# Designing a minibinder for a YokE-like PH domain

The target is a YokE-like PH domain-containing protein from Lachnospiraceae, or possibly one domain of it.

Target sequence: MLTEEKLENLILKYDIPYNHNIALARRTTGREWVLPDTLENVKEFEKAEYFYVCFSEQGICIFPALENWNSGEPLVFGWKQITGFEVKKGWFTENDLRLSSGKVRLRLKLVKKMANNSWVRENMIFLDSVNYYRR

Starting binder sequence: NNKKISKEEFNEQKKEYYNDTEKDLMKQMKKLEKNYKKSGKKGKAAKKEYENKADALKDKYADIYIDGLEAMEDEYDRLQ

A model of the two together, with the target as the first chain:
């Protein structure tokens, strides 16, 4: 998994300062995603099991985690482009995120805690406290 | 366990640990639900209290599961 420092540097490319605002997510099994027609790295998104999800006042950036845990290019959504957004309490290890933007539909499991990666739990606590920057 | 095991055996042990932890959680969730129904309490406040207790129970078992999983992974790595 990428270090917290590398994740901070990653989102700085998008003018987003780090403040515990990155979640770890995994693909929801049994549900098909509807991705943008123009997505150039669609294979990376379709193959990825894990994602780094950055929340901010600007919106949501979803980075696929590649086999080596390095990030691929993200899907970027401004809050004005998001037509549906919901984080619901899931079973006991994860929460459910649903996102739609026009015809785009994504479903992810937000990981509550990850072995040997304390930033995952810390960031989920923060994101819950600010309601994922949802307006 | 002090023996080196295969990746496949370890994955099966992790699956069993998840299932056992989930089974214990489900038992506690059933007790909580039974107590709520037995109480006869109705309305938004009573339902909210029940839902809060259910959420706390899930959080407790998430911690139990993750702590155990960390220990299992540490031991597996040590034996490799």
């Amino acid at each position: 998994m990428l270090t917290e420092e590398k994740l901070e540097n990653l989102i700085l490319k998008y003018d987003i300062p780090y403040n515990h605002n990155i979640a770890l997510a995994r693909r929801t099994t049994g549900r098909e995603w509807v991705l943008p027609d123009t997505l150039e790295n669609v294979k990376e998104f379709e193959k990825a099991e894990y994602f780094y999800v950055c929340f901010s006042e600007q919106g949501i950036c979803i980075f696929p985690a590649l086999e080596n845990w390095n990030s691929g290019e993200p899907l970027v959504f401004g809050w004005k482009q998001i037509t549906g957004f919901e984080v619901k309490k899931g079973w006991f290890t994860e929460n459910d995120l649903r996102l739609s933007s026009g015809k785009v539909r994504l479903r992810l499991k937000l990981v509550k805690k990850m072995a040997n990666n304390s930033w995952v739990r810390e960031n989920m606590i923060f994101l819950d406290s600010v309601n994922y920057y949802r307006r | 366990n002090n023996k080196k095991i295969s990746k496949e055996e370890f994955n099966e042990q992790k699956k069993e640990y998840y299932n056992d932890t989930e089974k214990d959680l489900m038992k506690q969730m059933k007790k909580l639900e039974k107590n709520y129904k037995k109480s006869g309490k109705k309305g938004k406040a009573a339902k909210k209290e029940y839902e809060n207790k259910a959420d706390a129970l899930k959080d407790k078992y998430a911690d139990i599961y993750i702590d155990g999983l960390e220990a299992m992974e540490d031991e597996y790595d040590r034996l490799q």

The site consists mostly of loops, around target residues K89 to T93 and K112 to N116. The 80-residue minibinder meets it with two helices. All structures and binding changes here are computed, not measured.

Each trial mutates the template, meaning the best design so far. Residues belong to the binder unless marked as the target's.

## Trial 1

Problem: A62 in helix 2 rests against target F92, while N35 and K42 lack steady target contacts. Are N35A, K42T and A62L predicted to strengthen binding?

Solution: No, predicted binding weakens, and the template stays. The variant cannot be placed confidently, leaving the cause unclear.

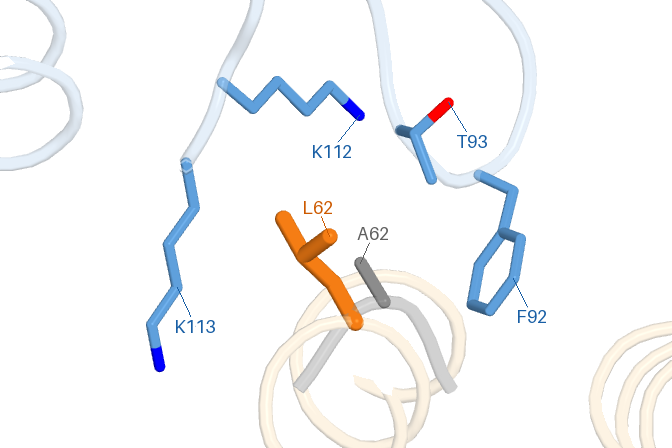
A62L, with the old side chain gray, the new one orange, and target F92, T93, K112 and K113 blue. Each close-up shows one of several predicted models, with close polar atoms joined by dashes; the discussion ignores those that don't recur across predictions.

## Trial 2

Problem: A46 in helix 2 has no steady target contact. Would A46G disrupt modelled binding?

Solution: No, modelled binding looks undisturbed. Glycine does not engage the target either, and the template keeps alanine.

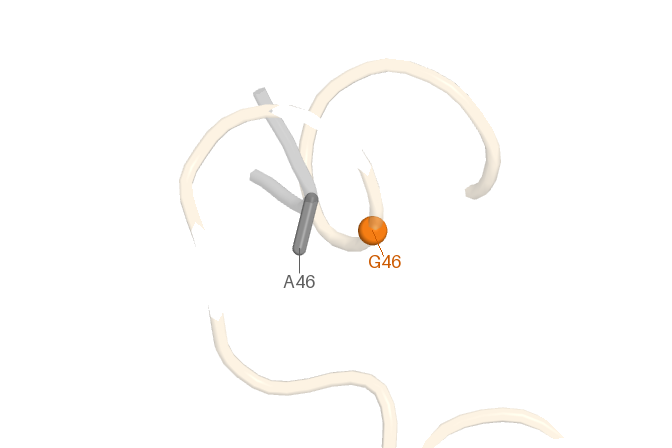
A46G, with no target residue near enough to draw.

## Trial 3

Problem: D74 in helix 2 grazes target N116. Does D74S enhance predicted binding?

Solution: No, predicted binding is essentially unaltered, and the template stays. Serine loses the faint contact, which appears dispensable.

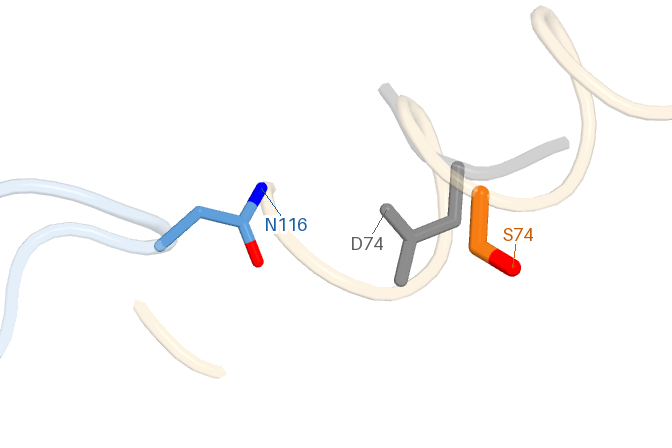
D74S beside target N116.

## Trial 4

Problem: Y61 in helix 2 brushes target F92. Does Y61M strengthen the binder's computed hold?

Solution: No, computed binding gets weaker, with no reliable placement. Such light contact hardly explains this, though the tyrosine ring may support neighboring side chains.

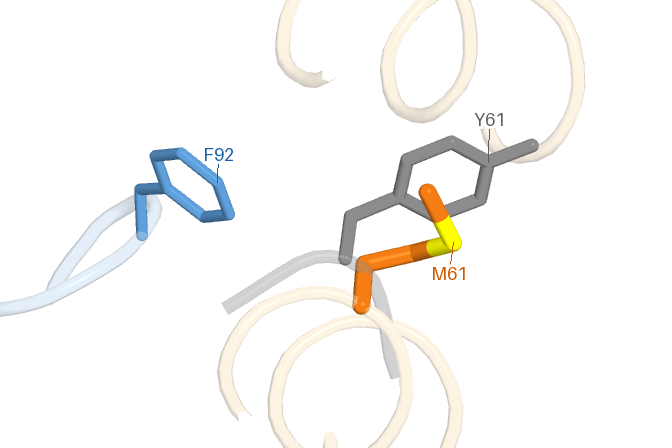
Y61M beside target F92.

## Trial 5

Problem: M29 in helix 1 grazes target W91. In helix 2, E73 brushes target A115 and N116, and D74 brushes the latter. Would M29I, E73I and D74A disrupt predicted binding?

Solution: No, they greatly enhance predicted binding and all enter the template. I73 keeps the light contacts, while I29 and A74 make no steady ones. Contacts do not explain the gain, and no single mutation can take credit.

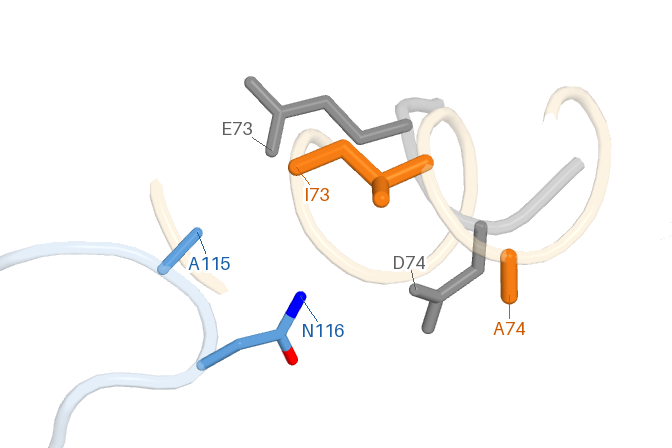
E73I and D74A near target A115 and N116.

## Trial 6

Problem: In helix 2, Y65 lies against target T93. E70 meets target A115 and hydrogen-bonds to the backbone of target N116, while I73 grazes both. Do Y65L, E70L and I73T enhance modelled binding?

Solution: No, they sharply reduce modelled binding, and placement becomes uncertain. Leucine's side chain cannot supply E70's hydrogen bond, which may contribute.

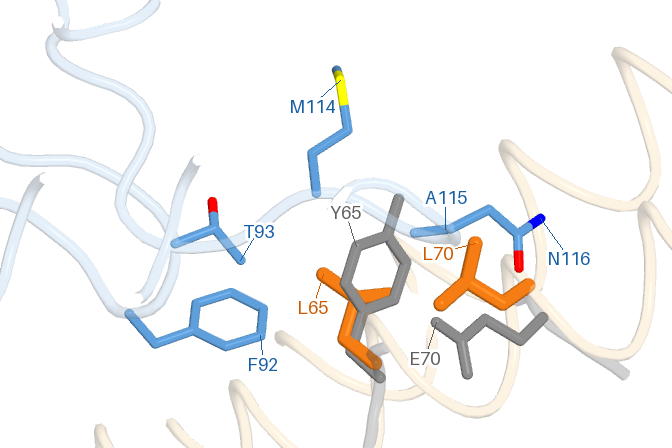
E70L and Y65L laid onto the earlier pose, with target F92, T93, M114, A115 and N116.

## Trial 7

Problem: E22 in helix 1 lies against target W91 and F92, hydrogen-bonding to the former. Is E22D expected to strengthen binding?

Solution: No, expected binding gets weaker. Aspartate retains the charge and hydrogen bond but loses the packing against both aromatic residues, probably because it is one carbon shorter.

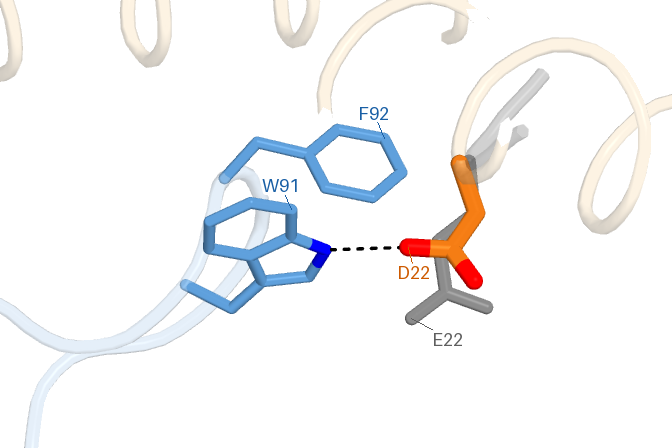
E22D beside target W91 and F92.

## Trial 8

Problem: In helix 2, D63 forms salt bridges with target K113 and R121, and Y65 meets target T93. Would D63E and Y65F disrupt computed binding?

Solution: Yes, computed binding is severely disrupted, with no dependable arrangement. The longer acid may misalign the salt bridges, or tyrosine's hydroxyl may matter.

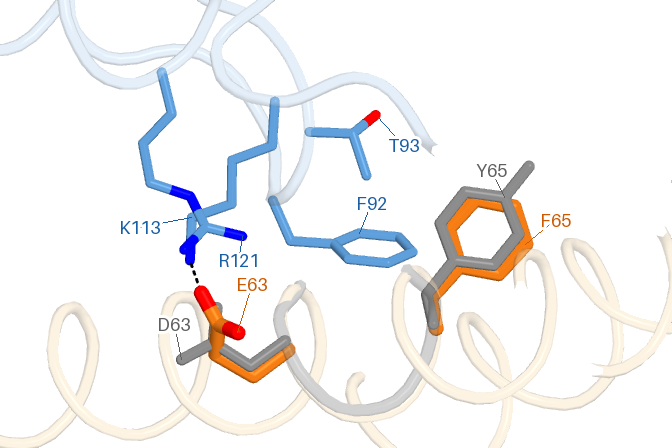
D63E and Y65F with target F92, T93, K113 and R121.

## Trial 9

Problem: T21 in helix 1 skims target F92, while N35 and D77 lack steady target contacts. Do T21N, N35E and D77E enhance predicted binding?

Solution: No, they greatly reduce predicted binding and leave placement uncertain. Asparagine, polar and a poor helix former, may be ill suited beside the aromatic ring, but its effect is not isolated.

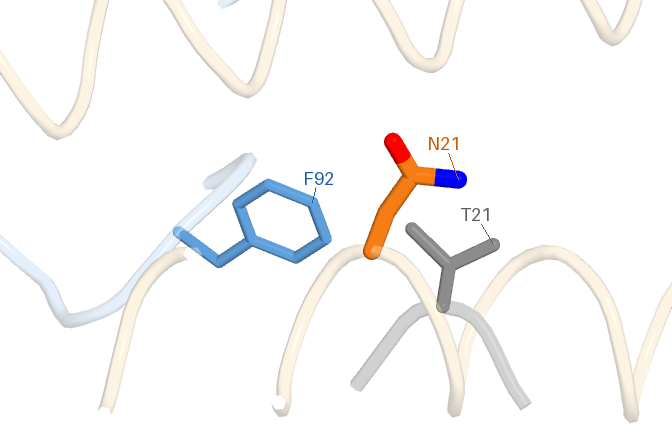
T21N beside target F92.

## Trial 10

Problem: Along helix 2, D55 touches target K89, E70 engages target A115 and N116, and I73 brushes that pair. Do D55G, E70W and I73D strengthen the modelled hold?

Solution: No, modelled binding gets much weaker, with no trustworthy pose. Glycine may loosen the helix, and bulky tryptophan is unlikely to reproduce glutamate's hydrogen bond.

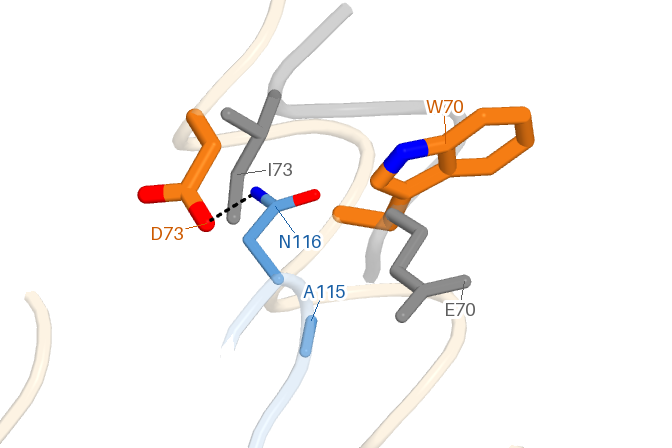
E70W and I73D near target A115 and N116.

## Trial 11

Problem: Y18 in helix 1 contacts target F92. L25 and K58, on different helices, each meet target W91 and F92. Would Y18W, L25F and K58G disrupt predicted binding?

Solution: Yes, predicted binding falls steeply. W18 still meets target F92, as Y61 now does, but F25 retains only target W91 and G58 merely grazes both. E22 loses its hydrogen bond and packing with target W91. Together, the size changes probably distort the fit around these rings.

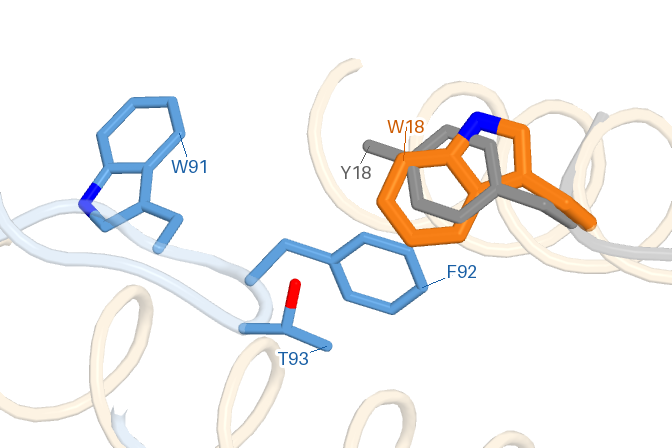
Y18W with target W91, F92 and T93.

## Trial 12

Problem: L25 touches target W91 and F92, A62 touches target F92 and K113, and D63 pairs with target K113 and R121. Do L25Y, A62P and D63L enhance computed binding?

Solution: No, they sharply reduce computed binding, leaving no reliable placement. Proline likely disturbs helix 2, and leucine cannot form salt bridges.

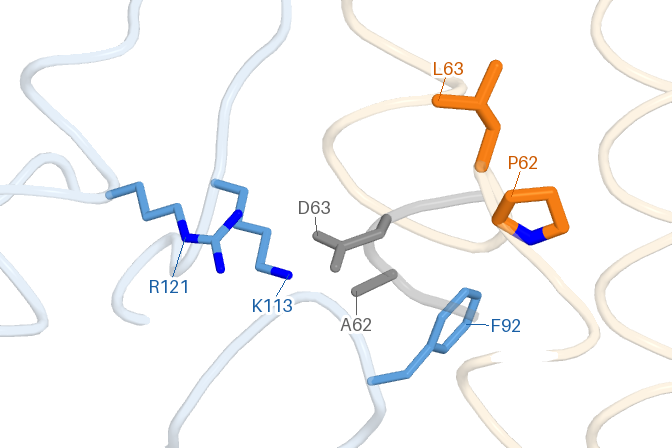
A62P and D63L laid onto the earlier pose, with target F92, K113 and R121.

## Trial 13

Problem: A62 in helix 2 sits against target F92 and K113. Is A62L alone predicted to strengthen binding?

Solution: Yes, it strengthens predicted binding and joins the template. Leucine reaches target T93, K112 and K113, plausibly filling space along the lysines' hydrocarbon stems. D55 gains a salt bridge with target K89, while K58 loses its packing against target F92. The loss in trial 1 may therefore reflect the accompanying mutations or the earlier template.

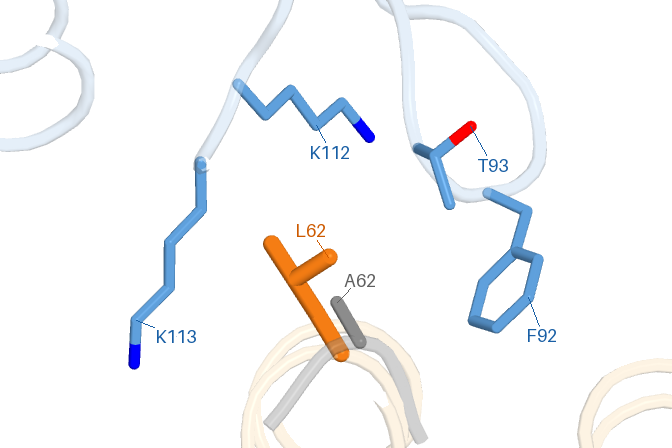
A62L with target F92, T93, K112 and K113.

## Trial 14

Problem: In this template, L25 contacts target W91 and F92, I29 contacts target W91, and Y65 contacts target F92 and T93. Would L25Q, I29V and Y65R disrupt modelled binding?

Solution: Yes, modelled binding is badly disrupted and placement is uncertain. The mutations probably thin the hydrophobic cover over the target's rings, and arginine adds positive charge near an already basic site.

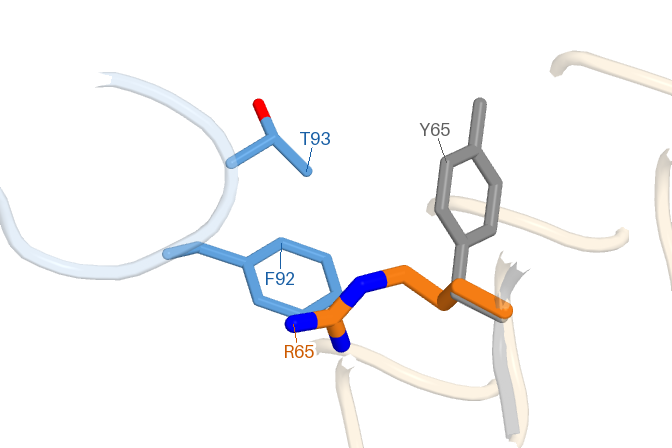
Y65R laid onto the earlier pose, with target F92 and T93.

## Trial 15

Problem: T21 in helix 1 now rests against target F92, while loop residue K42 has no steady target contact. Do T21I and K42T enhance predicted binding?

Solution: Yes, they enhance predicted binding, and both enter the template. I21 keeps the contact, and T42 makes no steady one. Y61 now presses against target F92 in place of E22 and Y65, and K58 hydrogen-bonds to the backbone of target W91. Nonpolar isoleucine plausibly suits the phenyl ring, though neither mutation is tested alone.

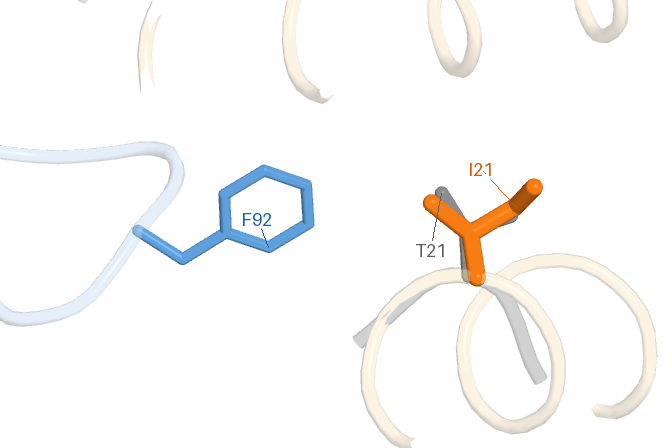
T21I beside target F92.

## Trial 16

Problem: M26 in helix 1 contacts target W91. In helix 2, A46 lacks steady target contact, and E70 engages target A115 and N116. Do M26E, A46S and E70D strengthen computed binding?

Solution: No, computed binding gets far weaker, without a dependable pose. A charge at 26 may suit the target's tryptophan poorly, and aspartate at 70 may fall short of the target backbone.

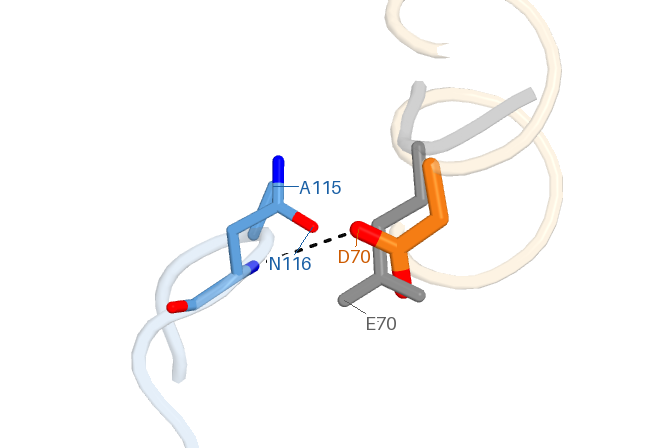
E70D near target A115 and N116.

## Trial 17

Problem: In helix 2, K58 lies along target W91 and hydrogen-bonds to its backbone, while L69 grazes target A115. Would K58Q and L69F disrupt predicted binding?

Solution: Yes, predicted binding is severely disrupted. Q58 still touches target W91 but bonds to the backbone of target F92 instead. F69 settles against target A115, and Y65 regains target F92. These contacts do not readily explain so large a loss.

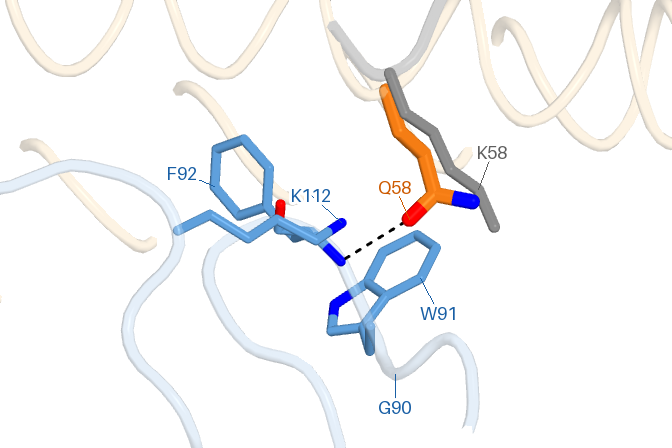
K58Q with target G90, W91, F92 and K112.

## What this target wants

The best design comes from trial 15 and carries T21I, M29I, K42T, A62L, E73I and D74A. Its interface is confidently modelled, and its predicted binding far exceeds the starting design's.

Final sequence: NNKKISKEEFNEQKKEYYNDIEKDLMKQIKKLEKNYKKSGKTGKAAKKEYENKADALKDKYLDIYIDGLEAMIAEYDRLQ

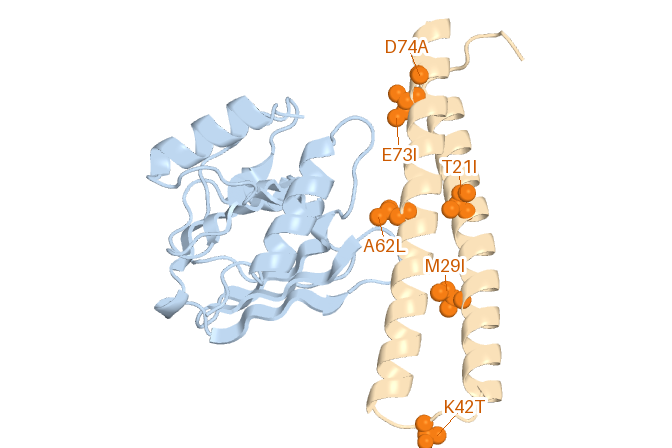
The final complex, with the target pale blue, the binder pale orange and side chains that differ from the start as orange spheres.

The predictions favor a hydrophobic cradle for target W91 and F92, built from aromatic Y18 and Y61 and nonpolar I21, L25, M26 and I29. Long, charged E22 and K58 add hydrogen bonds. Alongside, they favor leucine over alanine at 62, with Y65 against target T93 and I66 against target K113.

Acids complete the modelled interface: D55 pairs with target K89, D63 pairs with target K113 and R121, and E70 reaches the backbone of target N116.

The predictions disfavor shortening E22 or replacing Y61 with methionine. With less certainty, because these mutations come in groups, they also disfavor polar or bulkier residues in the cradle, glycine or proline at helical contact positions, and replacements for K58, D63, Y65 or E70.